The target is a bacterial DUF3768 domain-containing protein. Its site combines a stretch of beta strand with nearby helices, loops and the end of the chain.

Target sequence: MKRLKTEEIRRLNDLLRKRQIGGQIILTQGIAALDESAAIMSRVREFDDFEPENDPYQEHDFGSFDYEDQGEGEQHTIFWKIDYYDEDMNGLSEDPADPEKTNRVMTVMLAEER

Starting minibinder, 71 residues: MTAEELEEAIRKLGIDDVEKVEPLDPDDFPDGRERFLVILYARSEEEAREYAKKLAENFPNIIIKLLIRRR

The predicted pose of the binder on its target:
């Protein structure tokens, strides 16, 4: 039962990240201010660096990568995270494996905005 | 800062088409920095990026989860 819930949560998270289905995608002001936010989003969609050290619950619910800004050559560390809110966005979902009880929100942010 | 104060400050930057400003619980993070959900409208990608730049420049000590919709 727990393994099946984890697998379903991972599936729903991957659908949101890779295909923008089943939730909302939100940028912080720091990400949205960058000229290259579309390129950053492509890297988020393509992210596949899930290892036991950085994905211990196997939910595919967060990750990070480095990105070099082509305008001024600045280095950024990008962090993305999926949160599971209840239907009213007032608290956490009681069952993240149930999309009818969950508002799934992925936030893409700079590491310093984490 | 309250969500009402943040919304007023955003409008003073010339960002008038604000749908929602809501606080997010800062107790979820060790540093205690305030977080807000902000939903805005913009007419172009360029305008949306300019709004995001204004927010980043004027509110460096808060985190804005920013949803900008096209209108």
């Amino acid at each position: 039962m727990k393994r099946l819930k984890t697998e379903e949560i991972r599936r729903l998270n991957d659908l949101l990240r890779k295909r923008q289905i089943g939730g909302q995608i939100i940028l912080t002001q720091g990400i949205a201010a960058l000229d290259e936010s579309a390129a950053i989003m492509s890297r988020v969609r393509e992210f596949d660096d899930f290892e036991p050290e950085n994905d211990p619950y196997q939910e595919h619910d967060f990750g990070s990568f480095d990105y070099e800004d082509q305008g001024e050559g600045e280095q950024h560390t990008i962090f993305w995270k999926i949160d599971y809110y209840d239907e009213d966005m007032n608290g956490l979902s009681e069952d993240p494996a149930d999309p009818e009880k969950t508002n799934r929100v992925m936030t893409v942010m700079l590491a310093e905005e984490r | 800062m309250t969500a009402e104060e943040l919304e007023e400050a955003i409008r003073k930057l010339g960002i008038d088409d604000v749908e929602k400003v809501e606080p997010l619980d800062p107790d979820d993070f060790p540093d205690g920095r305030e977080r807000f959900l902000v939903i805005l409208y913009a007419r172009s990608e360029e305008e949306a990026r300019e709004y995001a730049k204004k927010l980043a420049e004027n509110f460096p000590n808060i985190i804005i989860k920013l949803l900008i919709r096209r209108r």

The binder's third strand pairs with the target through backbone hydrogen bonds, from I64 to target Q29 and from L66 to target L27. Its second helix lies against target Q29, A32, A33 and D35. All structures and binding outcomes here are computed predictions, not measurements.

What does A52->N in the binder's second helix do? It is predicted to weaken binding greatly. A52 rests against target A32 and A33, and with asparagine the binder can no longer be placed reliably. This close, nonpolar contact probably has little room for a larger polar group.

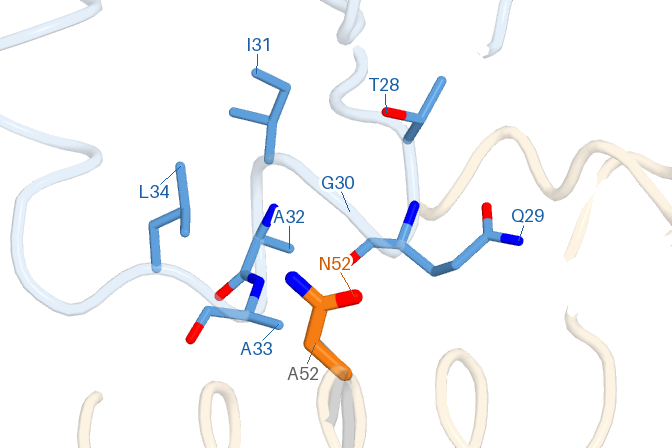
A52->N overlaid on the parent pose near target A32 and A33, with the old side chain gray, the new one orange and target residues blue. Dashes in these pictures mark polar contacts in a single prediction; the text follows the consensus of the predictions, so the two can differ.

How does K65->Y in the third strand fare? Predicted binding is greatly improved, and this variant becomes the parent sequence, the base for further replacements. Lysine forms a salt bridge with target D83 and touches target T107. Tyrosine gives up the bridge but lies against both target T28 and T107, suggesting that a broad ring is worth more here than a charge. Binder R35 also gains a hydrogen bond to the backbone of target E113, and binder L67 meets target Q24.

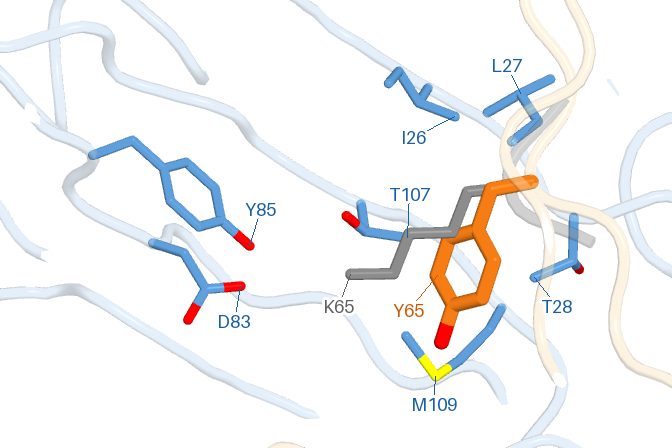
K65->Y with target T28, D83 and T107.

Does D27->G in a binder loop matter? Predicted binding is essentially unchanged, and the parent sequence keeps D27. Neither residue makes lasting contact with the target, which may be why losing the charge counts for little.

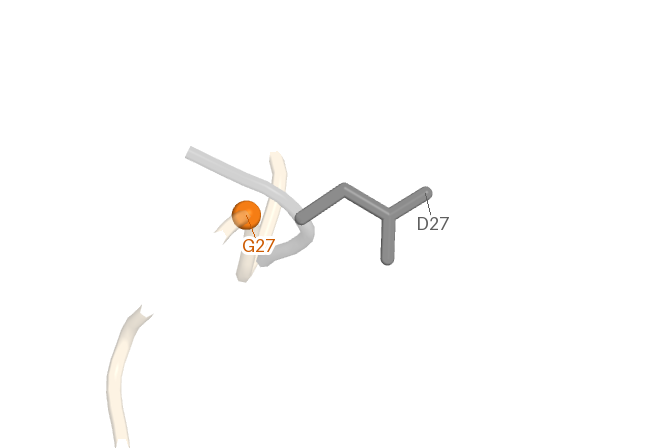
D27->G, with no target residue near enough to draw.

What follows from combining P30->I, R35->W, Y65->V and L67->K? The result is a large predicted loss, with no dependable placement of the binder. In the parent sequence, loop residue P30 only grazes target R114, but R35 hydrogen-bonds to the backbone of target E113 and R114, while Y65 and L67 supply packing. Losing the arginine or the tyrosine ring could be costly, though this trial cannot separate the causes.

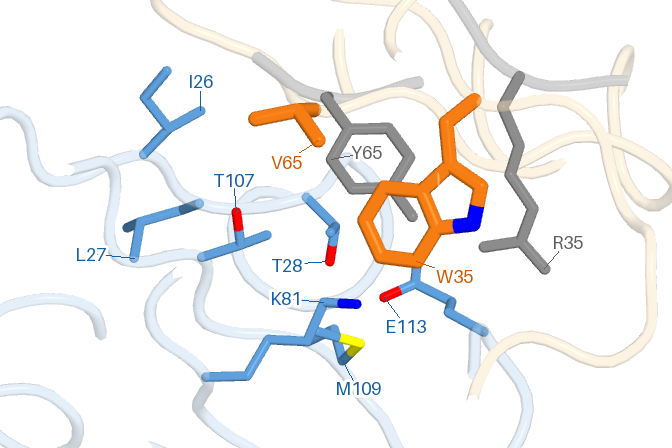
Y65->V and R35->W with target T28, T107 and E113.

What about L66->I, an exchange of isomers in the third strand? It is expected to hurt. Both residues make the backbone bond to target L27 and touch target Q29, while binder L67 shifts from target Q24 to I26. Branching nearer the backbone may alter the strand's fit, but the contacts give no clear explanation.

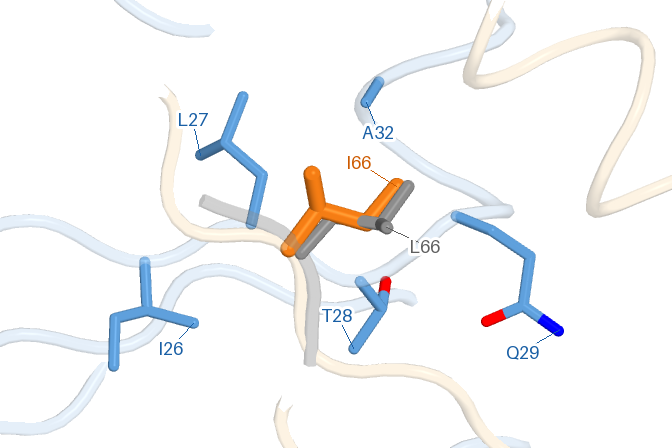
L66->I with target I26, L27 and Q29.

How does the complex respond to I62->F, in the loop before that strand? Predicted binding is sharply reduced. The backbone hydrogen bond to target Q29 survives, and binder I63 even gains contact with target T28, so the contacts do not account for this loss.

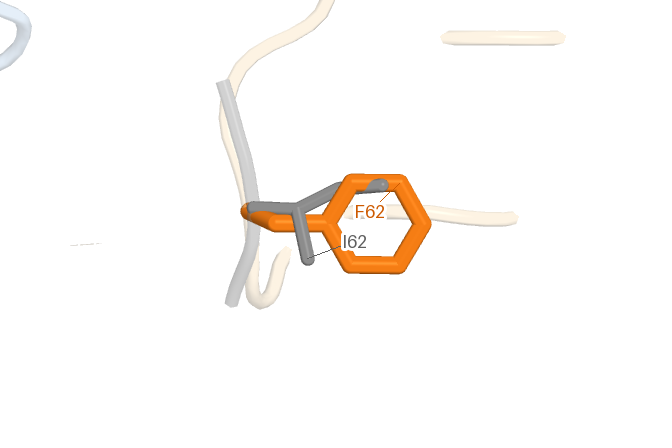
I62->F, with no target residue close enough to show.

What happens with R35->Q, R49->Y, L55->S and I63->L together? They are predicted to destabilize the complex severely, leaving its arrangement uncertain. The parent sequence uses R35 to bond to the target's chain end and R49 for a salt bridge with target D35. Its I63 leans on target E113, and its L55 brushes target Q29. Removing two positive charges beside acidic target residues is a plausible cause, though no replacement is isolated.

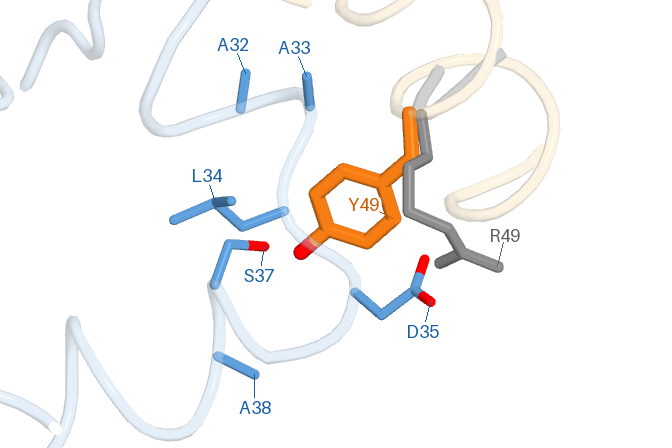
R49->Y overlaid on the parent pose near target A33 and D35.

What is the effect of R33->P in a binder loop? Predicted binding stays about level, and the parent sequence retains R33. Arginine donates a hydrogen bond to the backbone of target E112, whereas proline has no persistent contact. That bond therefore appears dispensable.

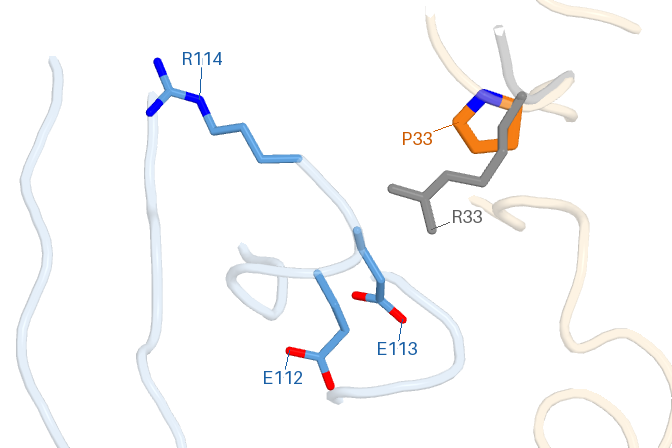
R33->P with target E112, E113 and R114.

Where do L37->F, L55->Y, I63->V and Y65->S lead? They bring a large predicted loss, and no reliable complex emerges. Binder L37 and L55 only skim target I26 and Q29, so added bulk has no obvious role. The other two replacements shorten side chains that lie against target E113, T28 and T107. The missing Y65 ring is a reasonable suspect, but an unproven one.

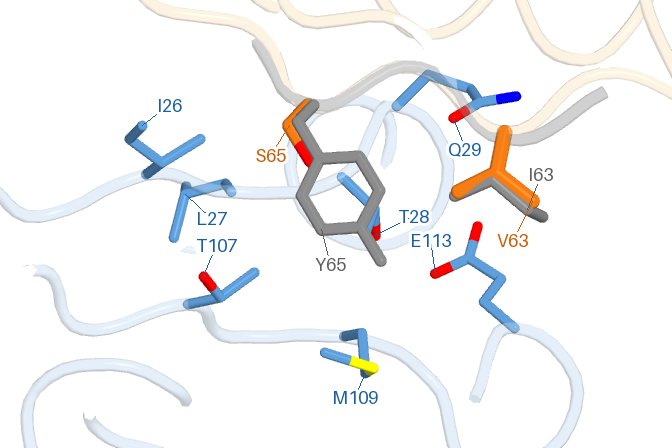
Y65->S and I63->V overlaid on the parent pose near target T28, T107 and E113.

How do R49->N, A56->V, Y65->M and L67->S perform as a set? They are predicted to weaken binding greatly. The binder settles in a different position, without the salt bridge from R49 to target D35. V56 now meets target Q24, M65 lies against target L27 and M41, and S67 hydrogen-bonds to the backbone of target L27. These new contacts apparently fail to make up for the old arrangement, and they say little about any one replacement.

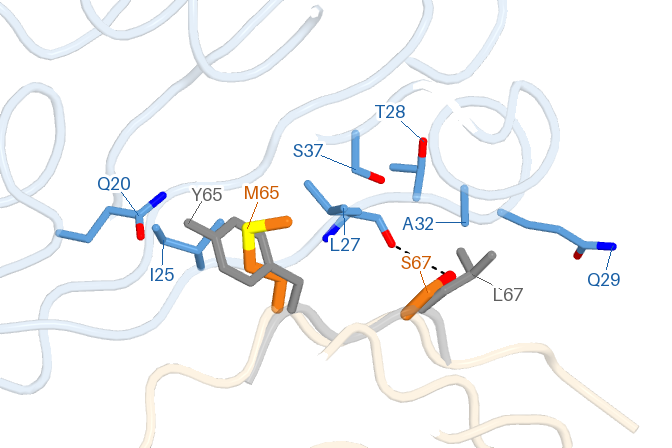
Y65->M and L67->S near target L27 and T28, with the old binder overlaid on the new pose.

What comes of R35->K, I64->V, L66->F and L67->F? Predicted binding is much reduced, and the binder's position becomes uncertain. Binder I64, L66 and L67 normally line target Q29, L27 and Q24, so reshaping all three may disturb the strand pairing. Lysine also lacks the forked group with which R35 bonds to the target backbone. Keeping charge and hydrophobicity need not preserve fit.

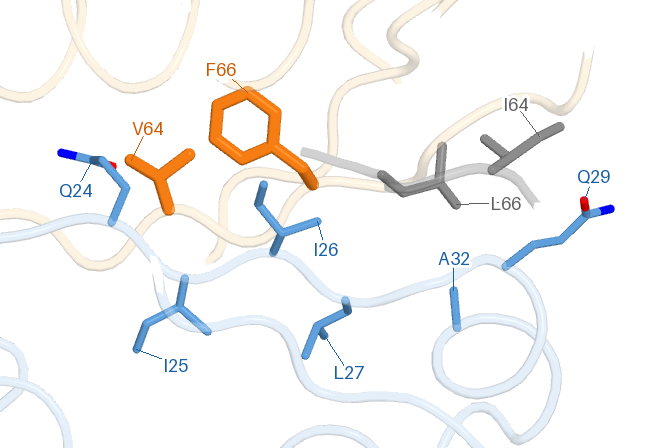
L66->F and I64->V with target L27 and Q29.

What does Y65->I do on its own? It is predicted to destabilize the complex strongly. Tyrosine covers target T28 and T107, while the isoleucine variant has no trustworthy placement. This trial isolates position 65 and suggests that hydrophobicity is not enough: a short, branched side chain probably lacks the ring's reach and flat face.

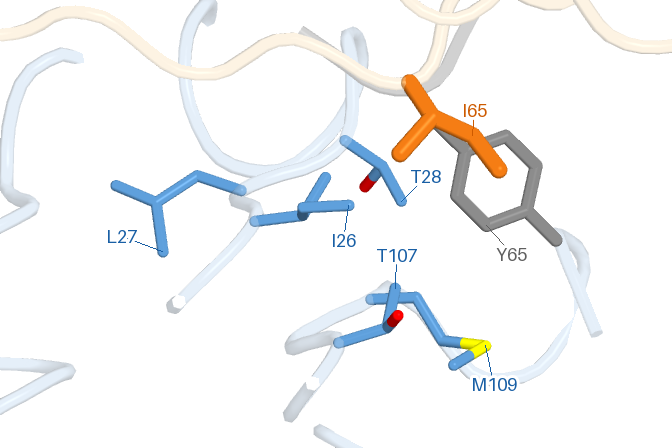
Y65->I with target I26, T28 and T107.

And R35->M, K53->R, L66->F and L67->F together? The set is expected to hurt badly, and no clear binding arrangement results. Methionine cannot reproduce the hydrogen bonds of R35, although arginine could in principle keep the salt bridge from K53 to target D35. The two phenylalanines may crowd target Q29 and Q24, but again their effect is entangled with the loss of R35.

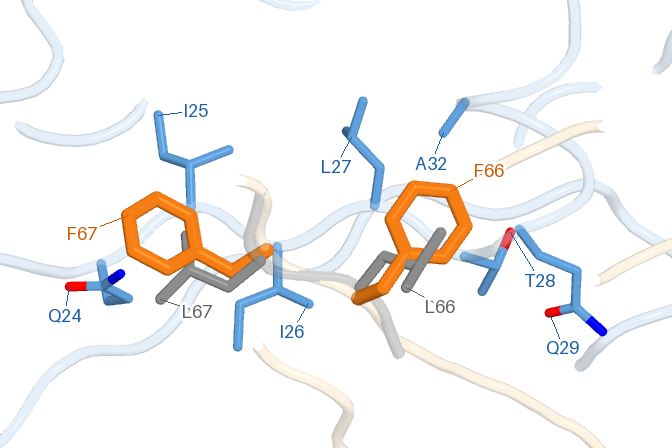
L66->F and L67->F overlaid on the parent pose near target Q24, L27 and Q29.

How does the binder fare with D28->G, F29->Y, A56->V and I64->L? The set is predicted to strengthen binding, and all four enter the parent sequence. Binder loop positions 28 and 29 have no steady target partner before or after. V56 and L64 still press against target Q29, and L64 keeps the backbone hydrogen bonds. Binder L66 gains contact with target T28, while R49 loses its salt bridge to target D35. A snugger fit around target Q29 may explain the gain, but no single replacement can take the credit.

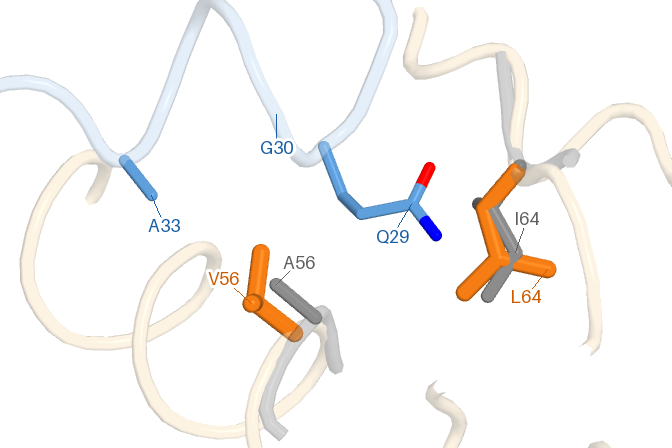
I64->L and A56->V with target Q29, G30 and A33.

What results from R33->F, R49->A, I62->Y and L67->F? A large predicted loss follows, with no convincing placement. The replacements remove the R33 side chain that bonds to target E112, trim R49 where it lies on target A33 and D35, and enlarge L67, now against target I26. Since R33->P is tolerated and I62->F is not, the ring at binder position 62 is a likelier contributor than the lost bond.

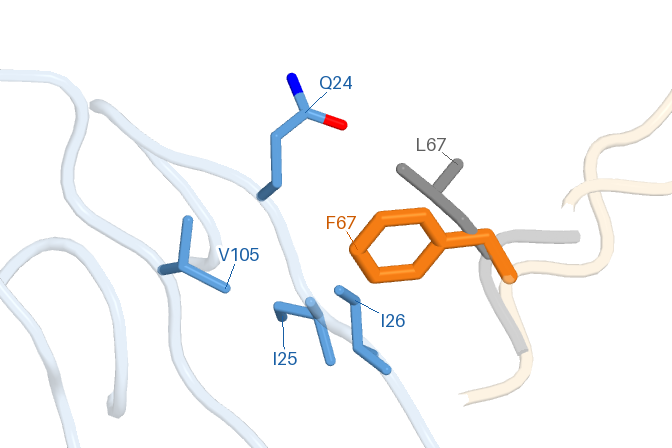
L67->F overlaid on the parent pose near target Q24 and I26.

What do R35->K, L37->E, R49->I and Y65->E do together? Predicted binding is greatly reduced, and the complex is poorly defined. In the parent sequence, Y65 covers target I26, T28 and T107, and L37 lightly touches target I26. Glutamates would bring charge to this uncharged patch, probably a poor match, while the arginine contacts with target D35, E113 and R114 are also put at risk.

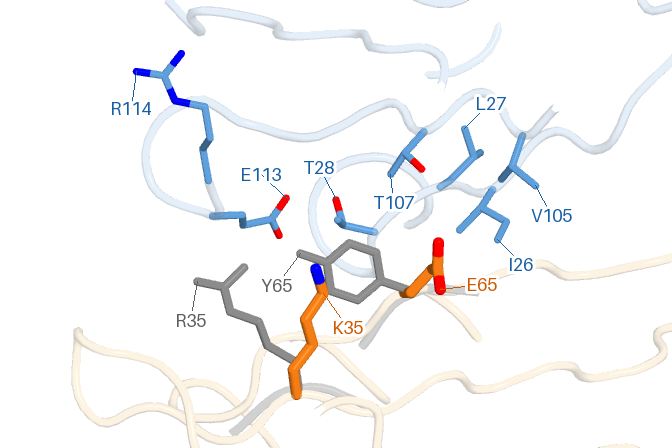
Y65->E and R35->K overlaid on the parent pose near target T28, T107 and E113.

The best design overall carries D28->G, F29->Y, A56->V, I64->L and K65->Y, and its predicted binding is far stronger than that of the starting minibinder.

Final sequence: MTAEELEEAIRKLGIDDVEKVEPLDPDGYPDGRERFLVILYARSEEEAREYAKKLVENFPNIILYLLIRRR

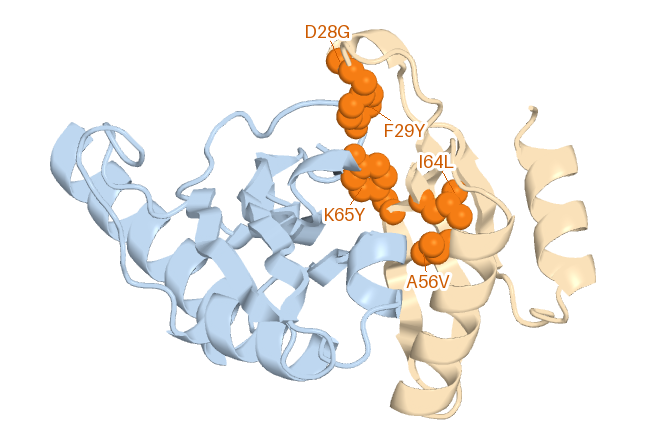
The final complex, with the target pale blue, the binder pale orange and side chains that differ from the start as orange spheres.

The predictions favor a binder whose third strand bonds through the backbone at positions 64 and 66 to target Q29 and L27, with leucines at 64, 66 and 67. The clearest preference is for tyrosine at 65, spread over target I26, T28 and T107. In the second helix they favor a small alanine at 52, and the best design also has V56 against target Q29 and K53 paired with target D35. R35 appears worth keeping for its bonds to the target's chain end, although it is never replaced alone.

Binder loop positions 27 and 33 tolerate the replacements tried. The predictions argue against asparagine at 52, phenylalanine at 62 and isoleucine at 65 or 66. Less certainly, since the evidence comes from combined replacements, they also disfavor phenylalanine at 66 or 67 and small or acidic residues at 65.